A binder at this site has to grip a largely helical surface where charged, polar and greasy side chains lie close together. Covering the greasy ones releases water, but any polar group buried along the way needs a new partner. The target is a bacterial protein of the DUF4286 family, and the binder is a nanobody. Every structure and binding outcome here comes from computation, with nothing measured at the bench.

Target: MSLYYIISCDAVPGEEENLDEFLSQRAVPFWVSQPGVRAVQVLGTILSDDSKRLIIIEVADLEDLERIQAQREHRHLRRQLLAYAGHATSQIYYTVAFVSAP

Starting nanobody: QVQLVESGGGSAQPGGSLRLSCAVSGSIFSKLILGWFRQAPGKQRELVARITGEDNTANYADSVKGRFTISRDNGWNTVYLQSNSLKPEDSAVYYCNVLDWDKSRREYLQYWGQGTQVTVSS

Backbone model:
């Protein structure tokens, strides 16, 4: 049963493309390379005036997430995120319901 | 299109070694995220090791840490898994895995090898 670590951030004005480059080329490779990570997805908004991004990391369990968060490279990655984003929050979610549609 | 050719599987005794290889063509090898997964009968496919692009940062499943080493050779466009101190629990089909960034689609395209069997006698 997966957990979802979701980071929400907004690009500093004018840094949207640089934020997207950082997320796709640095953050995704870091997370997807970690044992216990099942999927990584980065989402943006449409029909809005913001530059919000959601980084959704599906992990196998809390132990895996805690191990990953304890790495110096994780702390370094979060510091680099601040170069492109003005605000970042995160939360850990569990699945309430799921079904794949055909 | 990215193409993957795996080799190096086979049988080993406990404590033995095998070196798995995966030759990759069809993209800029130095920018790929490369990895090895394995799947034993009746079990889910699991990550064994992954190595990221330019800095060659490697990550390992706890069950293989210290025994297995992932590496890459940009000259031969090949990723390796050096598997030492093999145990019967390491018996599985091993799959080479590649993530290749497609800038126009803004997604990592995922490619899998056909698999190579590793069997460690009990």
């Amino acid at each position: 049963m997966s957990l979802y670590y979701i980071i929400s951030c907004d690009a500093v004005p004018g840094e949207e493309e640089n934020l997207d480059e950082f997320l796709s080329q640095r953050a995704v490779p870091f997370w997807v390379s970690q044992p216990g990570v099942r999927a990584v997805q980065v989402l943006g908004t449409i029909l809005s005036d913001d530059s919000k991004r959601l980084i959704i990391i599906e992990v196998a369990d809390l132990e895996d997430l805690e191990r990953i968060q304890a790495q110096r490279e994780h702390r370094h990655l979060r510091r680099q995120l601040l170069a492109y984003a003005g605000h970042a929050t995160s939360q850990i979610y569990y699945t309430v319901a799921f079904v794949s549609a055909p | 299109q990215v193409q993957l050719v795996e080799s190096g599987g086979g049988s080993a005794q406990p404590g033995g070694s095998l070196r798995l290889s995966c030759a990759v063509s069809g993209s800029i090898f130095s920018k790929l995220i490369l990895g090895w997964f394995r799947q034993a009968p009746g079990k889910q496919r699991e990550l064994v090791a992954r190595i990221t692009g330019e800095d060659n940062t490697a990550n390992y499943a706890d069950s293989v840490k210290g025994r297995f080493t992932i590496s890459r050779d940009n000259g031969w466009n090949t990723v390796y898994l050096q598997s030492n101190s093999l145990k019967p629990e390491d018996s599985a089909v091993y799959y080479c895995n590649v993530l290749d960034w497609d800038k126009s689609r803004r997604e990592y395209l995922q490619y899998w090898g056909q698999g190579t069997q590793v069997t460690v006698s009990s």

Residues are numbered sequentially along each chain, without an antibody numbering scheme. Each step makes replacements in the incumbent, the best design so far, and is judged against it.

Step 1. The binder's Asn59, in CDR2, touches target Ser33 and hydrogen-bonds to Gln34, while its Leu99, in CDR3, rests on target Val32. Is Asn59 to Glu with Leu99 to Phe an upgrade or a downgrade?

Prediction: A downgrade. The variant has no reliable placement on the target. The new charge or the bulkier ring could be responsible.

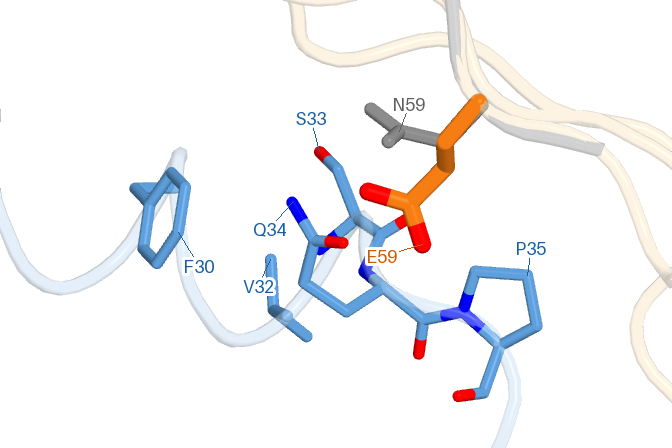
Asn59 to Glu, overlaid on the earlier pose near target Ser33 and Gln34, with the old side chain gray, the new one orange and target residues blue. Throughout, dashed lines are the polar contacts of just the one model drawn; the text goes by what most predictions agree on, which may be fewer bonds.

Step 2. The binder's Ile33, in CDR1, lies against target Pro29. Does Ile33 to Leu retain, exceed or fall short of the incumbent's binding?

Prediction: Exceeds it, and Leu33 carries forward. Leucine still covers Pro29, though binder Arg50 loses its hydrogen bond to the backbone of target Val32. The contacts do not explain the gain.

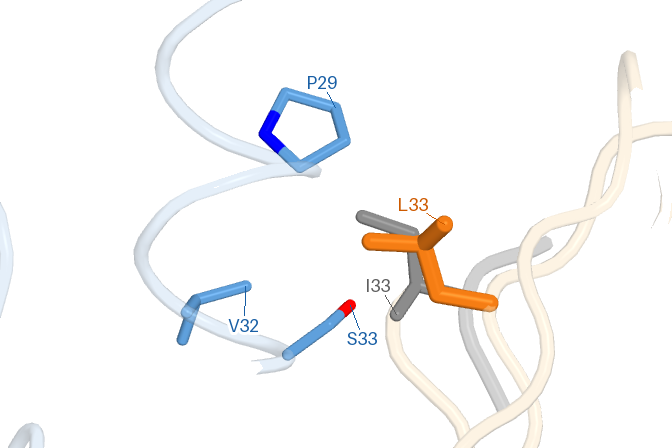
Ile33 to Leu beside target Pro29, Val32 and Ser33.

Step 3. Binder Leu33 sits on target Pro29, and Thr57, in CDR2, has no consistent partner. Would you keep or drop Leu33 to Val with Thr57 to Ile?

Prediction: Keep both; binding improves. Val33 stays on Pro29, and Ile57 reaches target Glu73, perhaps along its hydrocarbon stem. The Arg50 hydrogen bond returns, and binder Thr52 and Asp55 settle against target Pro29 and Arg26, respectively. CDR2 seems better seated, though the credit cannot be divided.

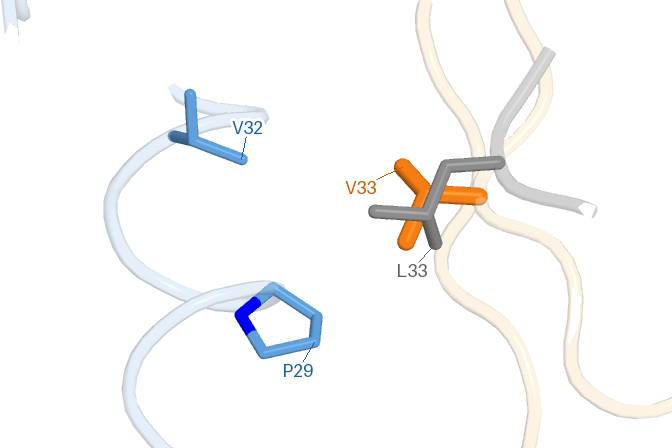
Leu33 to Val beside target Pro29 and Val32.

Step 4. Binder Leu99 touches target Val32. Is Leu99 to Ile an upgrade or a downgrade?

Prediction: A large downgrade, with no dependable pose. The two side chains are isomers, so shape probably matters: isoleucine branches nearer the backbone and may disturb CDR3.

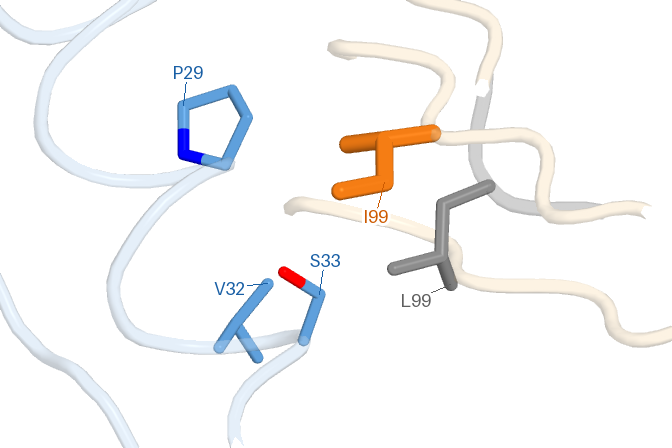
Leu99 to Ile near target Pro29, Val32 and Ser33.

Step 5. The binder's Glu54, in CDR2, only grazes target Arg26. Does Glu54 to Val retain, exceed or fall short of the incumbent's binding?

Prediction: Exceeds it, and Val54 joins the incumbent. Valine packs against Arg26. Arginine has a long hydrocarbon stem, and covering it may be worth more than a loosely placed opposite charge.

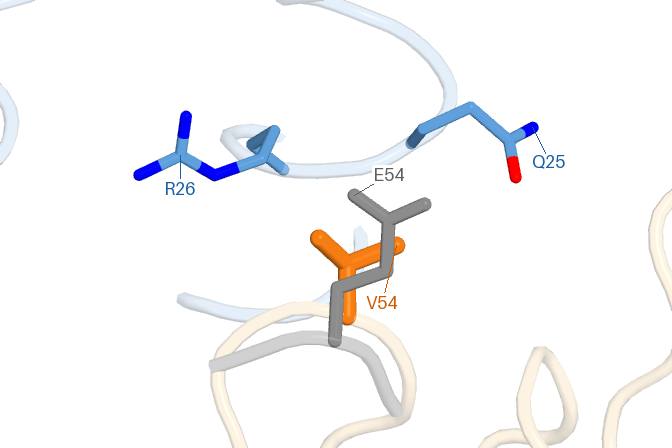
Glu54 to Val beside target Gln25 and Arg26.

Step 6. In the binder's CDR2, Arg50 bonds to the backbone of target Val32 and touches Ser33, while Asn59 hydrogen-bonds to Ser33 and Gln34. Would you keep or drop Arg50 to Asn with Asn59 to Trp?

Prediction: Drop them; binding suffers badly. No convincing complex emerges. Asparagine may be too short to reach the backbone, and tryptophan too large for the neighboring polar contacts.

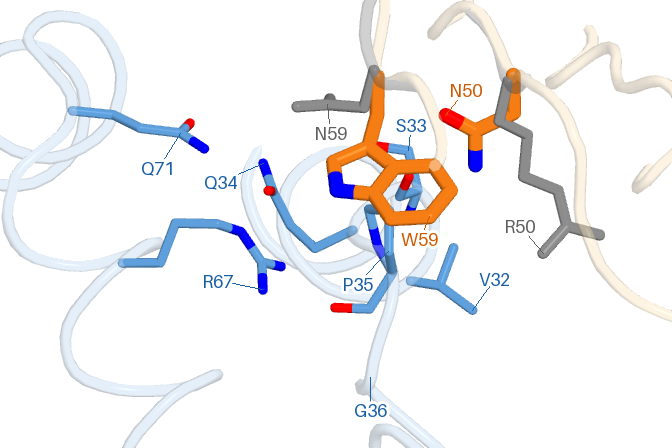
Arg50 to Asn and Asn59 to Trp, overlaid on the earlier pose near target Val32, Ser33, Gln34 and Pro35.

Step 7. The binder's Leu32, in CDR1, makes no lasting contact with the target. Is Leu32 to Val an upgrade or a downgrade?

Prediction: Neither; a sideways move, so Leu32 stays. Valine also finds no steady partner. Binder Asn59 gains packing against target Gln34 and Pro35, without evident benefit.

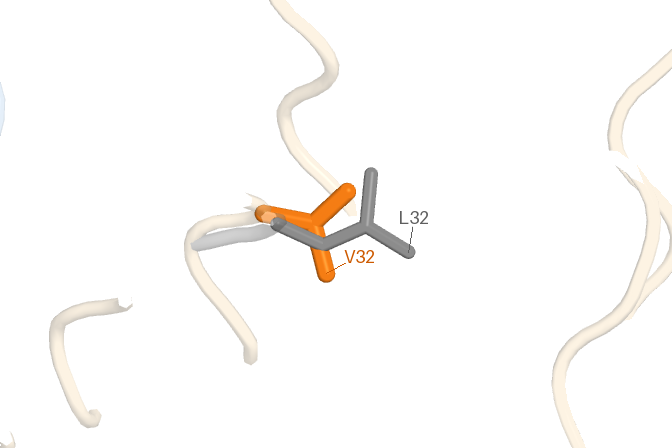
Leu32 to Val, with no target residue near enough to draw.

Step 8. Binder Ile57 touches target Glu73. Tyr108, in CDR3, hydrogen-bonds to the backbone of target Ser24 and covers Ser24, Val28 and Pro29. Does Ile57 to Thr with Tyr108 to Trp retain, exceed or fall short of the incumbent's binding?

Prediction: Falls far short, and the pose becomes uncertain. Less hydrocarbon at 57, a bigger ring at 108, or both may be the cause.

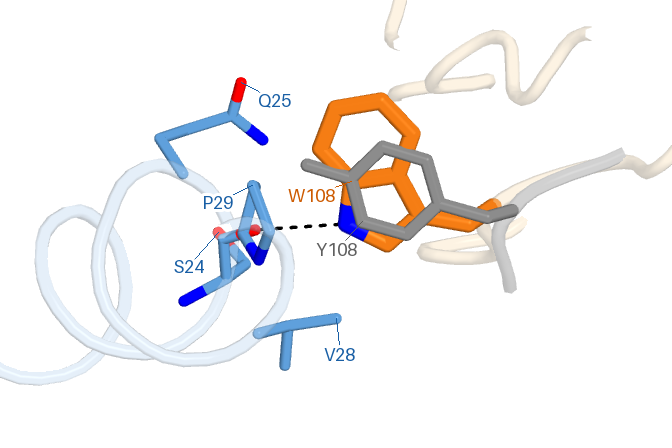
Tyr108 to Trp near target Ser24, Gln25, Val28 and Pro29.

Step 9. Binder Val33 rests on target Pro29, and Ile57 on target Glu73. Would you keep or drop Val33 to Phe with Ile57 to Arg?

Prediction: Drop them; binding suffers heavily. Arginine could in principle pair with Glu73, but no trustworthy pose appears. Phenylalanine may crowd Pro29, although the two effects cannot be separated.

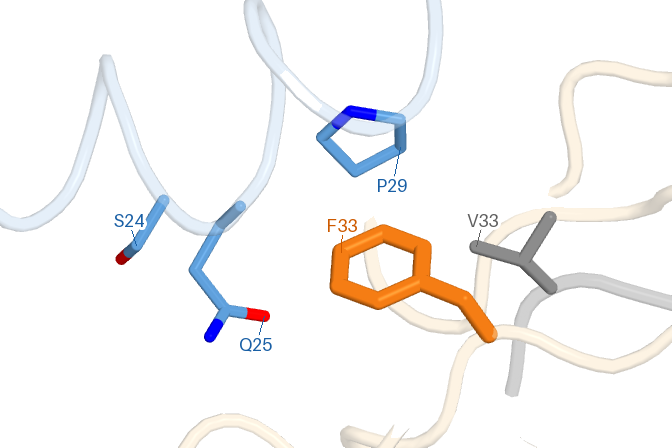
Val33 to Phe near target Ser24, Gln25 and Pro29.

Step 10. Binder Arg50 reaches the backbone of target Val32 and leans on Ser33. Is Arg50 to Gly an upgrade or a downgrade?

Prediction: A downgrade. Glycine hardly meets Ser33, the hydrogen bond is gone, and binder Asn59 stops packing on Ser33 too. The long arginine probably both grips the target and supports its neighbor.

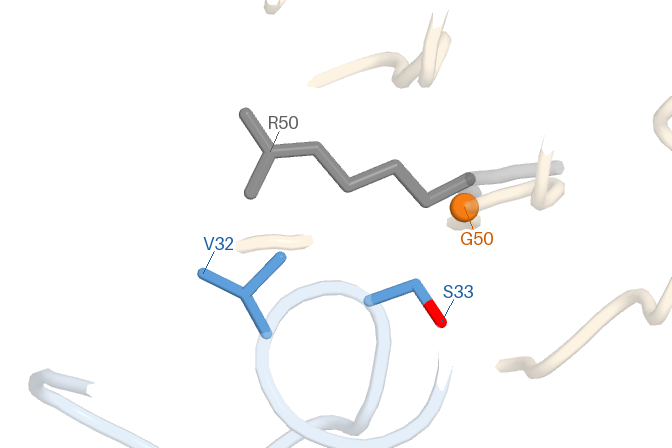
Arg50 to Gly beside target Val32 and Ser33.

Step 11. The binder's Thr52, in CDR2, touches target Pro29, and Trp101, in CDR3, lies over target Ser24 and Gln25. Does Thr52 to Val with Trp101 to Ser retain, exceed or fall short of the incumbent's binding?

Prediction: Falls far short, with no settled placement. Valine keeps threonine's shape but lacks its hydroxyl, and serine gives up a broad ring. Either loss could matter.

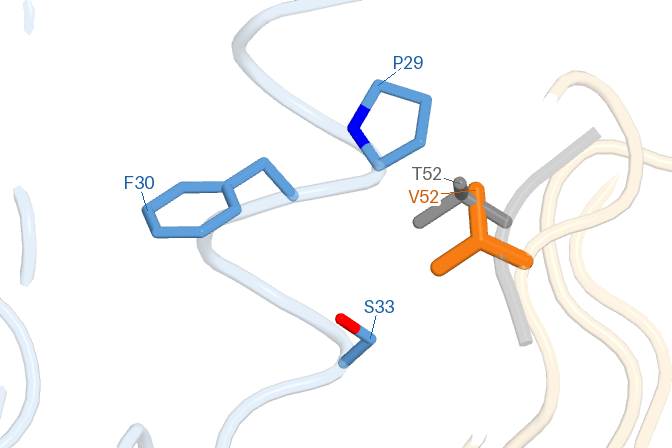
Thr52 to Val near target Pro29, Phe30 and Ser33.

Step 12. Binder Tyr108 bonds to the backbone of target Ser24 and touches Ser24, Val28 and Pro29. Would you keep or drop Tyr108 to Trp on its own?

Prediction: Drop it; binding suffers. Tryptophan preserves the hydrogen bond and the contact with Val28 and Pro29, but its packing shifts from Ser24 to Gln25. The larger ring presumably fits this stretch of helix less well.

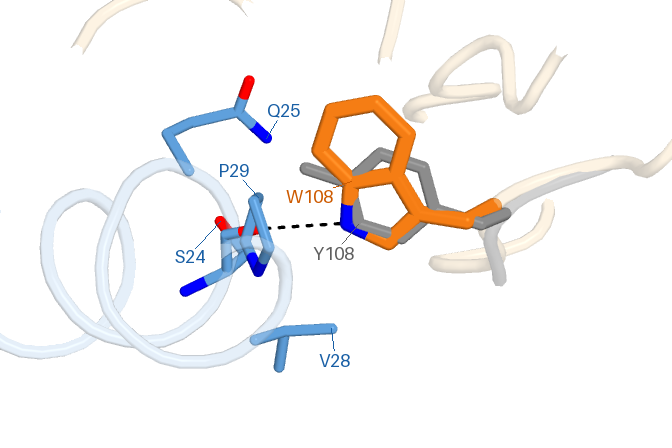
Tyr108 to Trp beside target Ser24, Gln25, Val28 and Pro29.

Step 13. Binder Val33 and Tyr108 both touch target Pro29. Is Val33 to Ile with Tyr108 to Trp an upgrade or a downgrade?

Prediction: A large downgrade. Ile33 stays on Pro29, and Trp108 makes the same contacts as in step 12. However, binder Asp55 no longer packs on target Arg26, and Asn59 loses its hydrogen bond to target Ser33. The drop is steeper than with tryptophan alone, suggesting that the extra bulk at 33 adds to the misfit.

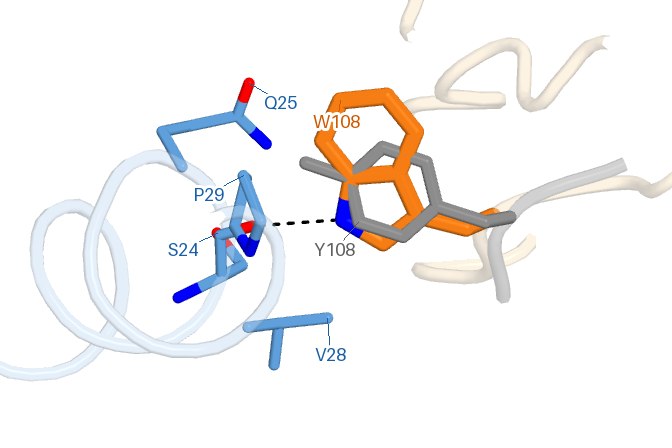
Tyr108 to Trp alongside target Ser24, Gln25, Val28 and Pro29.

Step 14. Binder Ile57 meets target Glu73, while Trp101 covers target Ser24 and Gln25. Does Ile57 to Thr with Trp101 to Tyr retain, exceed or fall short of the incumbent's binding?

Prediction: Falls far short, leaving no credible pose. Both replacements shrink a nonpolar surface, which may cost packing at either spot.

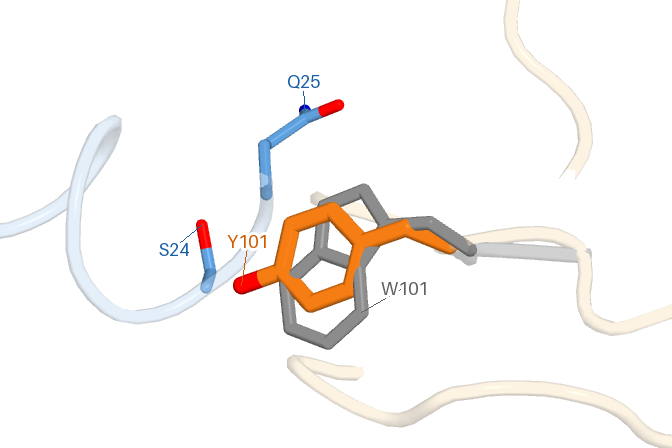
Trp101 to Tyr near target Ser24 and Gln25.

Step 15. Binder Leu99 lies against target Val32. Would you keep or drop Leu99 to Arg?

Prediction: Drop it; binding suffers severely. The variant cannot be placed reliably. A charge suits valine poorly, but since isoleucine also fares badly, leucine's particular shape is the likelier requirement.

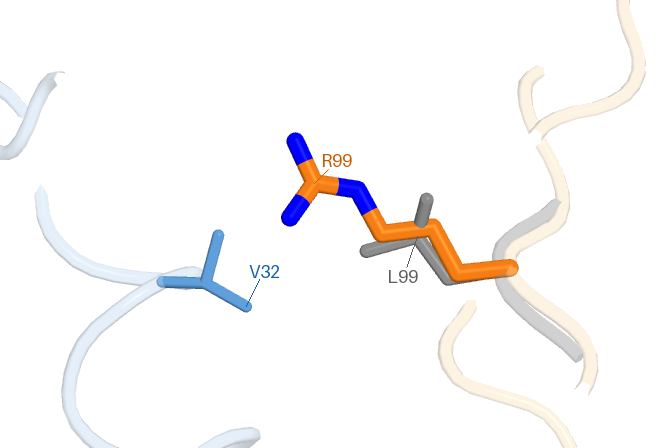
Leu99 to Arg, overlaid on the earlier pose near target Val32.

Step 16. Binder Thr52 rests on target Pro29. Is Thr52 to Ile an upgrade or a downgrade?

Prediction: A large downgrade, without a well-defined complex. Isoleucine adds bulk and, like valine in step 11, removes the hydroxyl. This position may need to be both small and polar.

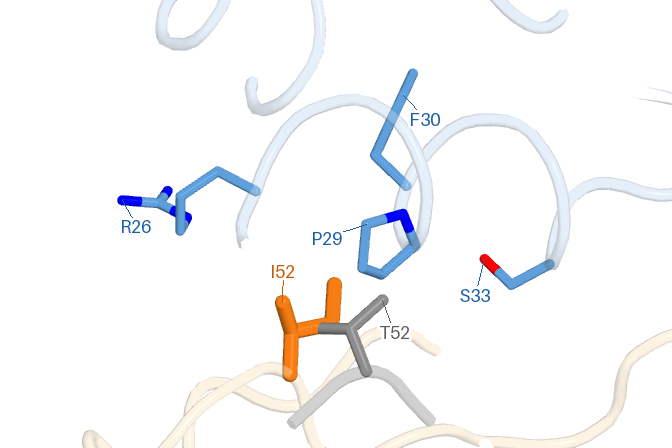
Thr52 to Ile near target Arg26, Pro29, Phe30 and Ser33.

Step 17. The binder's Asp55, in CDR2, touches target Arg26 and forms a salt bridge with it, while Trp101 lies on target Ser24 and Gln25. Does Asp55 to Gly with Trp101 to Tyr retain, exceed or fall short of the incumbent's binding?

Prediction: Falls far short, and the placement is doubtful. Glycine cannot form the salt bridge, but the smaller ring at 101 could also be to blame.

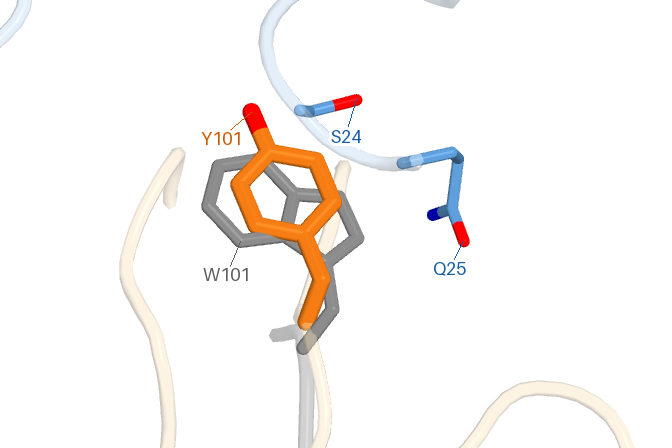
Trp101 to Tyr beside target Ser24 and Gln25.

Step 18. The binder's Lys31, in CDR1, just brushes target Gln25, and Leu32 has no steady partner. Would you keep or drop Lys31 to Ile with Leu32 to Val?

Prediction: Keep both; binding improves. Ile31 makes no lasting contact, but the binder's Val32 now packs on target Gln25 and Pro29, and its Ser30 hydrogen-bonds to Gln25. Binder Ile57 and Asn59 gain packing on target Phe30 and Gln34, respectively. In exchange, binder Asp55, Leu99 and Tyr108 stop packing on target Arg26, Val32 and Pro29, in that order. Valine alone makes no difference in step 7, so Ile31 probably helps indirectly, perhaps by reshaping CDR1.

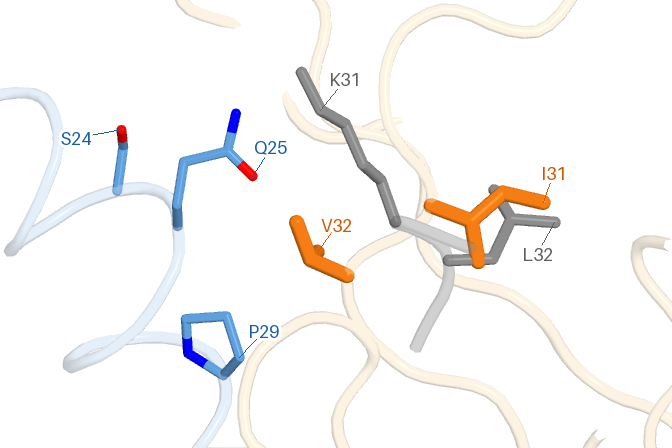
Lys31 to Ile and Leu32 to Val near target Ser24, Gln25 and Pro29.

Step 19. Binder Val32 touches target Gln25 and Pro29, and Ile57 touches target Phe30 and Glu73. Is Val32 to Leu with Ile57 to Thr an upgrade or a downgrade?

Prediction: A large downgrade. Leu32 keeps the same partners, but Thr57 reaches only Glu73. Binder Ser30 and Trp101 lose their hydrogen bonds to target Gln25 and Ser24, and the Asp55 salt bridge breaks. The loosening appears to spread across the interface, and either replacement could start it.

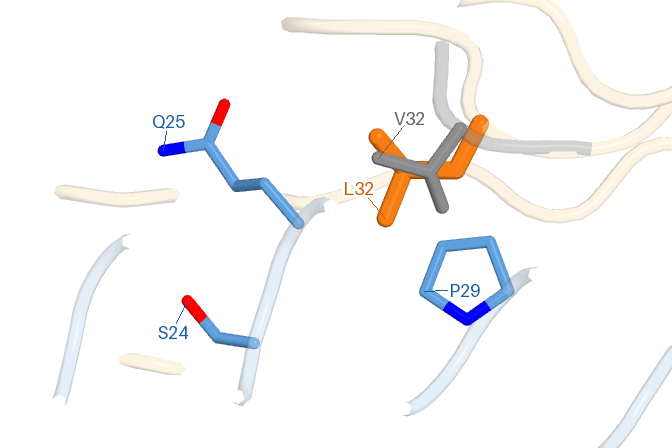
Val32 to Leu beside target Ser24, Gln25 and Pro29.

The best design comes from step 18 and differs from the start by Lys31 to Ile, Leu32 to Val, Ile33 to Val, Glu54 to Val and Thr57 to Ile. It is predicted to bind far better, with a confidently modelled interface.

Final nanobody: QVQLVESGGGSAQPGGSLRLSCAVSGSIFSIVVLGWFRQAPGKQRELVARITGVDNIANYADSVKGRFTISRDNGWNTVYLQSNSLKPEDSAVYYCNVLDWDKSRREYLQYWGQGTQVTVSS

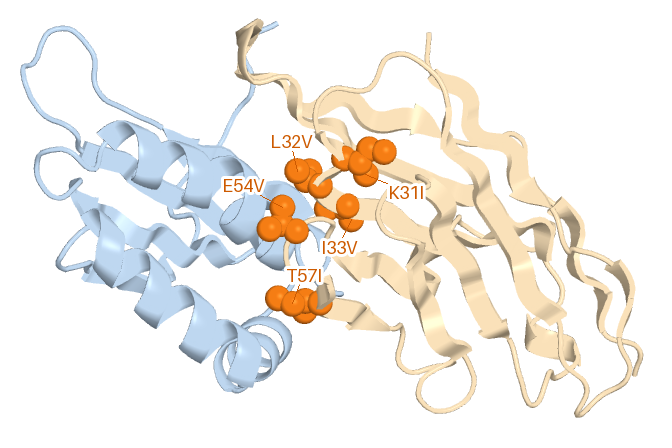
The whole final complex, with the target pale blue, the binder pale orange and side chains that differ from the start as orange spheres.

The predictions favor compact side chains around target Pro29: the binder's Val32, Val33 and Thr52, with Ile31 beside them in CDR1. They favor hydrocarbon at binder positions 54, against target Arg26, and 57, against target Phe30 and Glu73. In CDR3, the best design keeps Trp101 on target Ser24 and Tyr108 on Ser24 and Val28, while framework Leu47 meets target Pro35.

Polar contacts complete the modelled grip. Binder Arg50 bonds to the backbone of target Val32, Asn59 to target Ser33 and Gln34, and Ser30 to target Gln25. Binder Asp55 pairs with target Arg26, and Lys103 with target Glu17 and Glu21.

Single replacements argue against stripping the side chain from binder position 50, putting isoleucine at 52, enlarging Tyr108 to tryptophan, or exchanging Leu99 for isoleucine or arginine. Paired replacements argue, less firmly, against bulk at 33, threonine at 57, a smaller residue at 101, and disturbing Asp55 or Asn59. Overall, the predictions favor closely fitting hydrocarbon added in CDR1 and CDR2, with the polar contacts and the CDR3 rings left in place.